# Reading a minibinder interface on ribonuclease VapC

The target is ribonuclease VapC: MVDTSVLIDPPPEAAMPEEASVAAITLAELVAGVHATRDPNERAARQDRLHRVQATLEALPFDAEAARAYGRVFAAITGAGRKARGKRAIDLLIAATALSVGLPLYTRNIDDFSGLEGVVDIVEVRA

The starting minibinder is: PSLREKVEALIRDLEGIPSVKAAFLAFIFQILLANSENIDSEEDKEALRNVAKDLIGYVEDNMEDPEARRATIRAFERFLESLDQ

Backbone model:
């Protein structure tokens, strides 16, 4: 499963997982991003990205199983003495989705998931 | 009211707020309802409580419009209170 940072700045195909998927929450973030910009050119570029993601990646649901998996993610973060607020709150929901389906989470921002080592398989994308 | 109905009430409250970020948060819960056959257990209730508390933090840190921010936090607070009933 890939996060927003991978979708915005995709690596070469060889560095992508063979069957890439995306959280439905990440799709919702992309939709919100289309409406958040006031620049028509940027809005068009974000809409094109959203269309390509919808056409090429399987969307994984945020469901009751993912919400229950969030309890393990939350416990790991708070047990490490870290805050789950702000941008990390959405990232933790995405990590909970990955945990609920047993998939690794691919990200360019591995520090955003600090404290989840051993709970979710976090894979850093450098390319 | 059922746990599902409590989530539906949260969605309606969020959809009433003129904010892209509030609409995004409503989508998260719409996705959950659309993909969950049963949400009725105490485990489900506690999971949703934890999610709602963390999303209040997201709203505090990421909503710049103070009226939309306040209305969104109040919507989550009403939802949390409803889980205690």
């Amino acid at each position: 499963m890939v996060d927003t940072s991978v979708l915005i700045d995709p690596p070469p195909e060889a560095a992508m997982p063979e069957e890439a998927s995306v959280a439905a929450i990440t799709l919702a973030e992309l939709v919100a991003g289309v409406h958040a910009t006031r620049d028509p050119n940027e809005r068009a570029a974000r809409q094109d990205r959203l269309h390509r993601v919808q056409a090429t990646l399987e969307a994984l649901p945020f469901d009751a199983e993912a919400a229950r998996a969030y309890g393990r993610v939350f416990a790991a973060i708070t047990g490490a003495g870290r805050k789950a607020r702000g941008k990390r709150a959405i990232d933790l929901l995405i990590a909970a989705t990955a945990l609920s389906v047993g998939l690794p989470l691919y990200t360019r921002n591995i520090d955003d998931f600090s404290g989840l080592e051993g709970v979710v398989d976090i894979v850093e994308v450098r390319a | 009211p059922s746990l599902r109905e409590k989530v539906e009430a949260l969605i309606r409250d969020l959809e009433g707020i003129p904010s892209v970020k509030a609409a995004f948060l409503a989508f998260i819960f719409q996705i959950l309802l659309a993909n969950s056959e049963n949400i009725d257990s105490e485990e489900d209730k506690e999971a949703l409580r934890n999610v709602a508390k963390d999303l209040i933090g997201y709203v505090e840190d990421n909503m710049e419009d103070p009226e939309a921010r306040r209305a969104t936090i109040r919507a989550f607070e009403r939802f949390l209170e409803s889980l205690d009933q």

Nothing here has been measured; every structure and binding effect is a computed prediction.

## The target's I90, F62 and A64

The first mutant makes edits Y58Q and N62T in the starting design, our initial template. Binder Y58 rests against target I90, while binder N62 only grazes target G86 and K87. The pair renders the binder less potent in the prediction. No reliable bound arrangement emerges. Losing an aromatic cover for I90 may matter, but the edits cannot be separated.

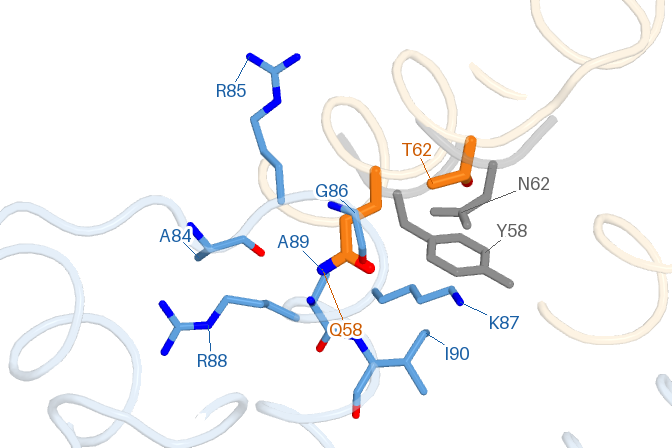
Y58Q and N62T overlaid on the template's pose near target G86, K87 and I90, with old side chains gray, new ones orange and target residues blue. Here and below, any dashes link polar atoms that lie close in one sampled model; the text follows the consensus of the predictions, so the two can differ.

I28Y changes an isoleucine on the binder's second helix that touches target I25 and F62. When it comes to this edit, predicted binding gets worse. The binder's placement becomes uncertain, perhaps because a long, polar-tipped ring fits poorly where a compact hydrocarbon sits.

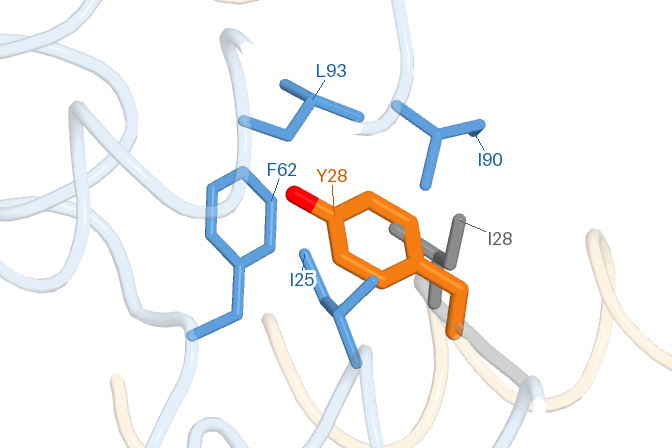
I28Y on the template's pose, beside target I25 and F62.

The next mutant pairs S36Y with D61Y. Binder S36, in a loop, hydrogen-bonds to the backbone of target A64, and binder D61 touches target G86. With both installed, the design is expected to be an inferior binder. Neither tyrosine can be placed with confidence, and either might crowd the target's backbone.

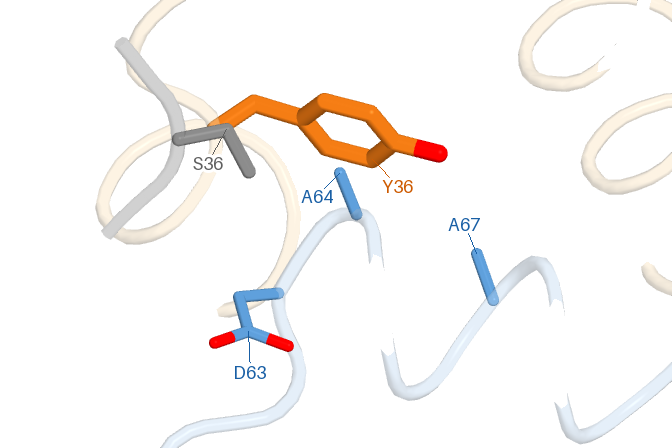
S36Y near target D63, A64 and A67.

S36Y now comes alone, replacing the same partner of target A64. Incorporating it reduces predicted affinity. The complex is again poorly defined, so this edit suffices for a loss. Tyrosine probably holds its hydroxyl too far out to reproduce serine's bond.

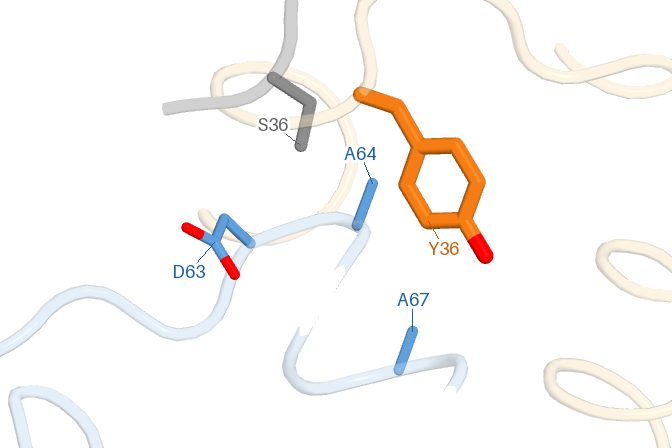
S36Y alone, with target D63, A64 and A67.

S36F and Y58H replace the binder's contacts with target A64 and I90, respectively. What they do to modelled binding is weaken it. There is no dependable structure to inspect, but phenylalanine lacks serine's hydroxyl and histidine offers less nonpolar surface than tyrosine, so both could contribute.

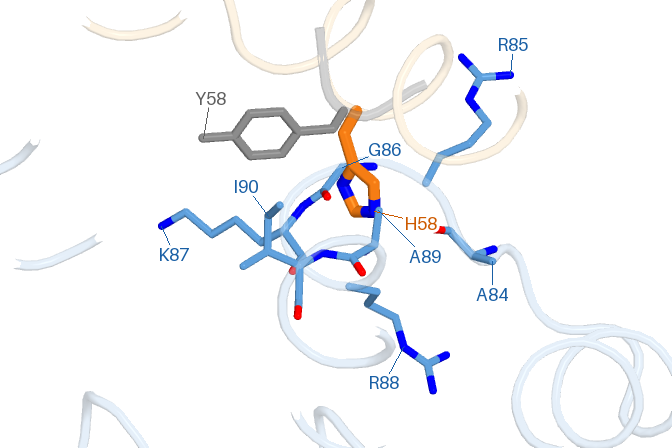
Y58H on the template's pose, near target A89 and I90.

## The target's I25 helix and Y70

F24W enlarges a binder ring nestled among target I25, A28, E29 and I90. The edit is predicted to render the binder less potent. No convincing fit is found, which suggests that a site bordered by two target helices has little room for tryptophan.

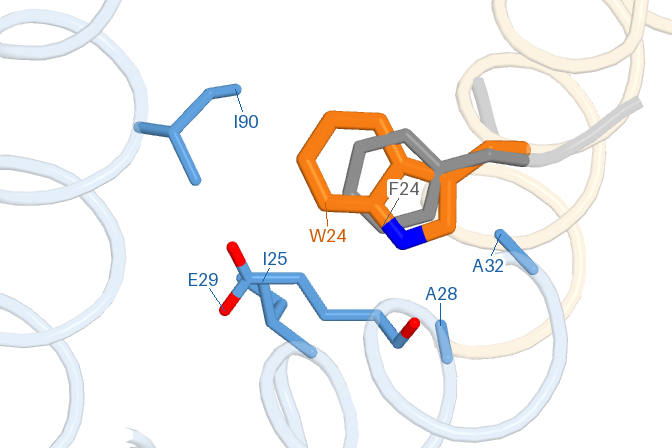
F24W among target I25, A28, E29 and I90.

L32F comes with D54F. Binder L32 lies against target F62 and D63, sharing a backbone hydrogen bond with F62; binder D54 hydrogen-bonds to target Y70 and touches A89. For this pair, computed binding gets worse. The new contacts are unresolved. Phenylalanine at 54 cannot keep the hydrogen bond to Y70, a plausible cost, though neither edit is tested alone.

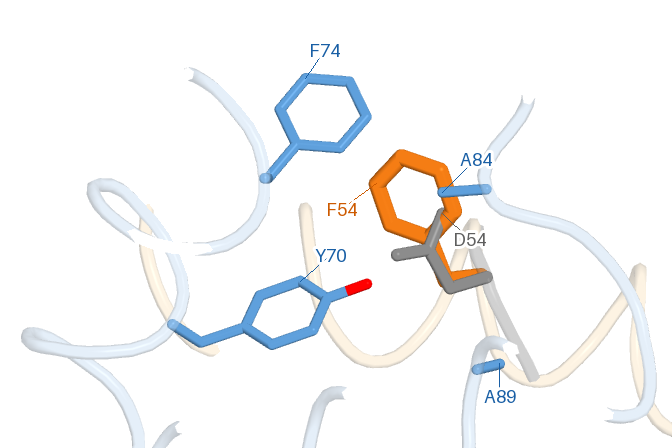
D54F beside target Y70, F74 and A89.

F24Y adds just a hydroxyl to the binder ring that meets target I25, A28, E29 and I90. With it installed, the mutant is predicted to be an inferior binder. Its docking is uncertain. Burying a hydroxyl without a partner is costly, and since tryptophan also fares worse, the site seems to prefer a plain phenyl ring.

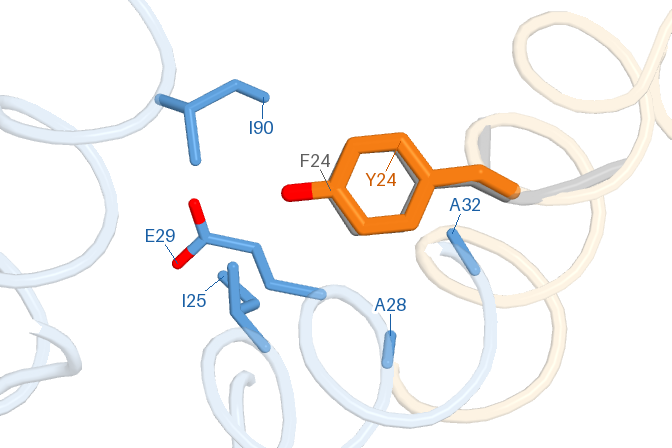
F24Y among target I25, A28, E29 and I90.

D54S shortens the binder side chain that bonds to target Y70 and touches A89. Incorporating it leaves predicted affinity about the same, and the template is unchanged. Serine keeps the Y70 hydrogen bond and trades the A89 contact for a bond to the backbone of target A84. The negative charge thus appears dispensable.

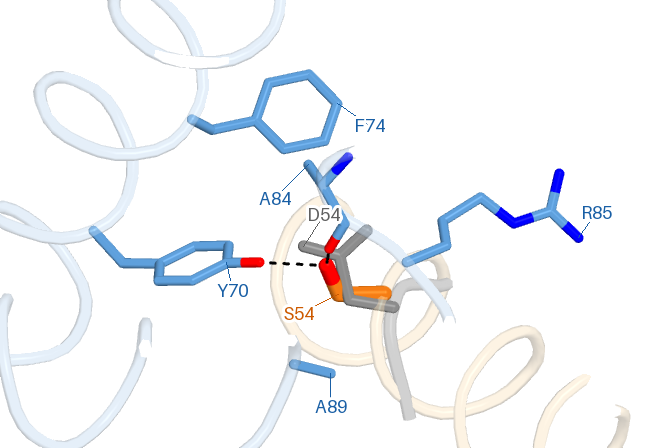
D54S with target Y70, A84 and A89.

L32E and Y58S replace binder residues lying against target F62 and D63, and target I90, respectively. Their predicted effect on binding is to weaken it. No trustworthy complex results. Both edits remove nonpolar surface, and the glutamate may also be repelled by target D63.

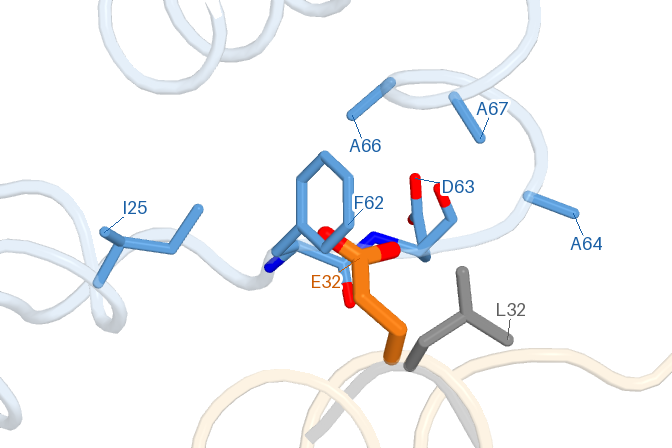
L32E on the template's pose, near target F62, D63 and A64.

## Along the target's helix from A64 to F74

S36H and N50Y change the binder serine bonded to target A64 and an asparagine that leans on target Y70. Together they render the binder less potent, as modelled. Neither ring has a reliable position. Every mutant lacking S36 has fared worse, so this one says little about position 50.

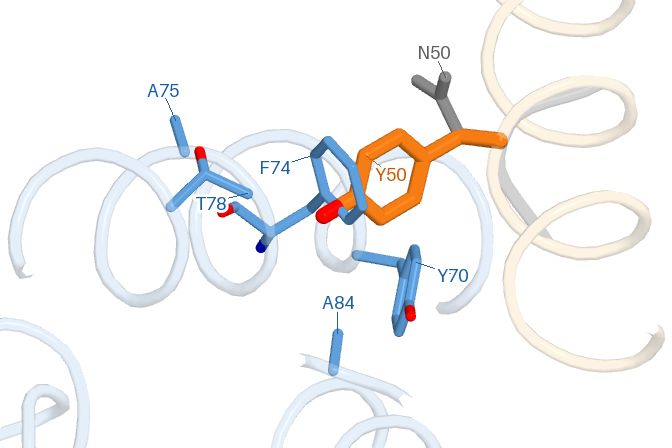
N50Y on the template's pose, near target Y70 and F74.

I28M is paired with A47W. Binder I28 touches target I25 and F62, while binder A47, on the third helix, sits against target A67 and R68. When it comes to this mutant, expected binding gets worse. The bound geometry is unclear. Tryptophan may wedge the helices apart, or flexible methionine may fit less snugly than isoleucine.

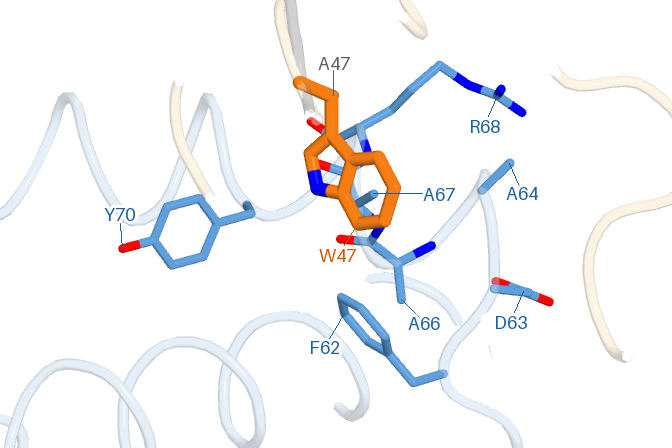
A47W on the template's pose, beside target A67 and R68.

N50L replaces the binder's amide beside target Y70 with a hydrocarbon of similar size. With it installed, the design is predicted to be a far superior binder, and it becomes the template. L50 keeps the Y70 contact and also reaches target F74. Leucine probably suits this aromatic patch because it covers both rings without burying polar atoms that would otherwise bond to water.

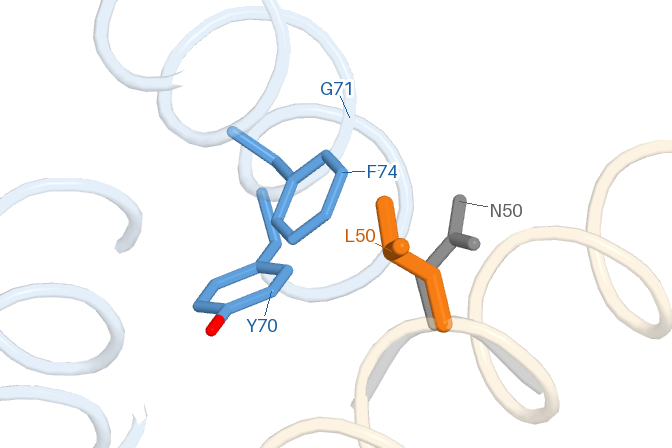
N50L against target Y70, G71 and F74.

L32Y and D54T come next. In this template, binder L32 meets target F62 and D63, while binder D54 bonds to target Y70 and touches F74 and A89. Incorporating the pair greatly boosts predicted affinity, and both edits are carried forward.

Y32 retains leucine's contacts, including the backbone bond, and extends to target A64 and A67. T54 keeps the Y70 bond and the A89 contact, exchanging F74 for target A84. Elsewhere, binder F24 gains contact with target I25, binder Y58 with target A89, and binder D61 forms a salt bridge with target R85. Broader coverage by tyrosine and a compact, uncharged threonine may seat the whole binder better, but the credit cannot be divided.

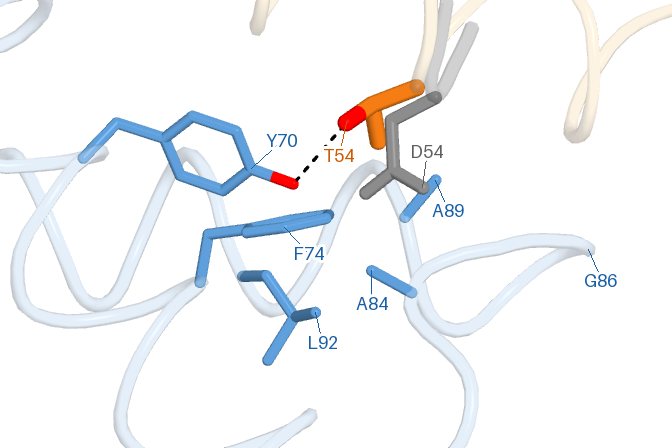
D54T near target Y70, F74, A84 and A89.

## Around the target's A84 to G86 loop

The next mutant combines T54H and Y58F. Binder T54 bonds to target Y70 and touches A84 and A89; binder Y58 covers target A89 and I90. What these edits do to predicted binding is weaken it, so neither is kept. H54 still bonds to Y70 but touches F74 in place of A84, and F58 keeps tyrosine's contacts. Farther away, binder V20 loses target A32. The bulkier histidine might tilt the binder, though the local contacts do not clearly explain the loss.

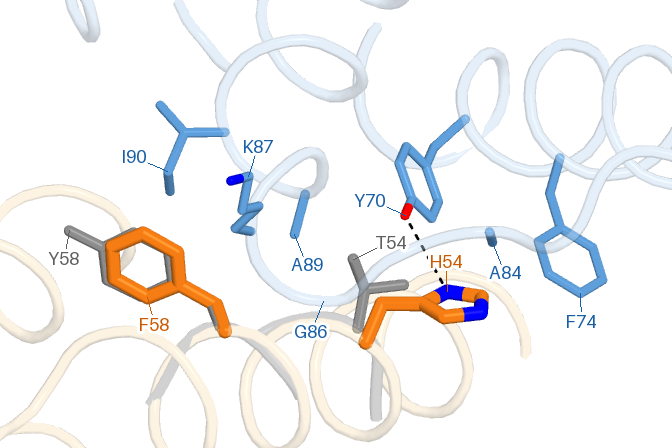
T54H and Y58F with target Y70, F74, A89 and I90.

F27R and N62E alter a binder ring resting on target A28 and the asparagine that skims target G86 and K87. They render the binder more potent in the prediction, and this mutant becomes the template. R27 still touches A28. E62 settles against G86 and K87 and hydrogen-bonds to the K87 backbone, while binder Y58 loses target A89. The new bond could help, as could a water-friendly arginine if position 27 is partly exposed.

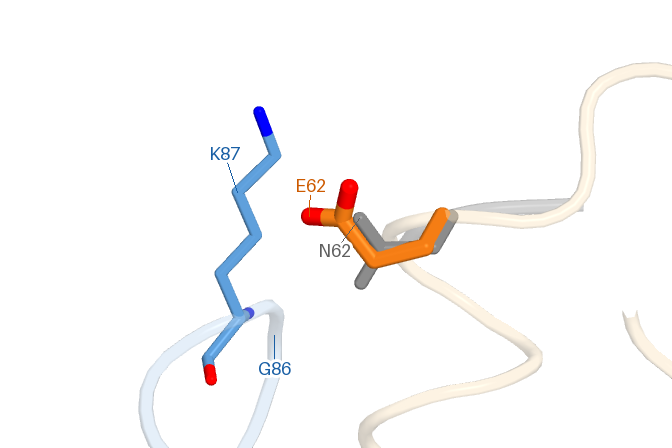
N62E beside target G86 and K87.

E62G removes the binder side chain that now touches target G86 and bonds to K87. Here, computed binding stays about where it was, and the template keeps E62. Glycine makes no lasting target contact, and binder D61 loses a hydrogen bond to the backbone of target G86. These contacts apparently add little, which hints that F27R matters in the preceding gain, although it is never tested alone.

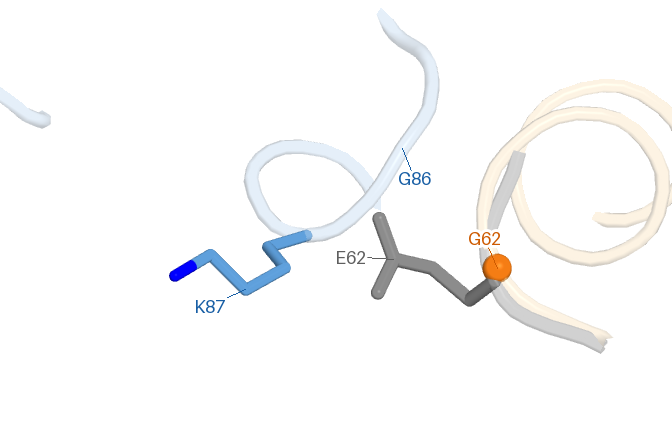
E62G beside target G86 and K87.

G57M adds a side chain where the binder only brushes target R85 and G86. With it installed, the mutant is expected to be a roughly equivalent binder, and the edit is not kept. M57 lies against R85, but covering a flexible, charged loop residue probably earns little.

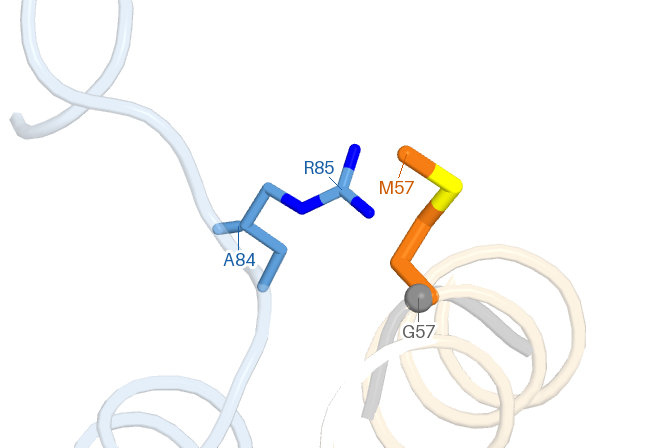
G57M near target A84 and R85.

## The interface as a whole

The best design carries F27R, L32Y, N50L, D54T and N62E, and is predicted to bind far better than the start, with a confidently modelled interface.

Its sequence is: PSLREKVEALIRDLEGIPSVKAAFLARIFQIYLANSENIDSEEDKEALRLVAKTLIGYVEDEMEDPEARRATIRAFERFLESLDQ

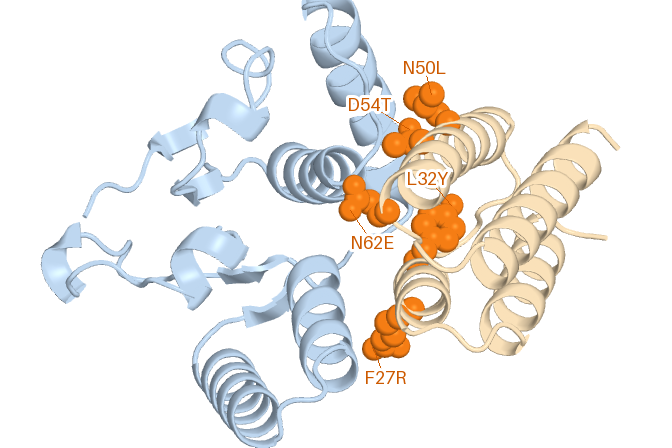
The final complex, with the target pale blue, the binder pale orange and side chains that differ from the start as orange spheres.

The predictions favor a binder that covers the target's nonpolar surface with closely fitted side chains. On the second helix, that means phenylalanine at 24 and isoleucine at 28, facing target I25 and its surroundings. On the third, leucine at 50 against target Y70 and F74 has the clearest support. Tyrosine at 32, reaching target A64 and A67, is favored together with threonine at 54, a small hydrogen-bonding partner for Y70. Binder Y58 is worth keeping over target I90, although its replacements all come with other edits.

Among polar contacts, the predictions favor serine at 36 for the backbone of target A64. The final model also pairs binder E43 and D44 with target R68, and binder E60 and D61 with target R85, though no mutant isolates these salt bridges. Arginine at 27 is favored alongside glutamate at 62, but positions 62 and 57 appear tolerant. The predictions argue against larger rings at 24, tyrosine at 28 and aromatic residues at 36, and, less certainly because the edits are paired, against glutamate at 32 and bulky rings at 47 or 54.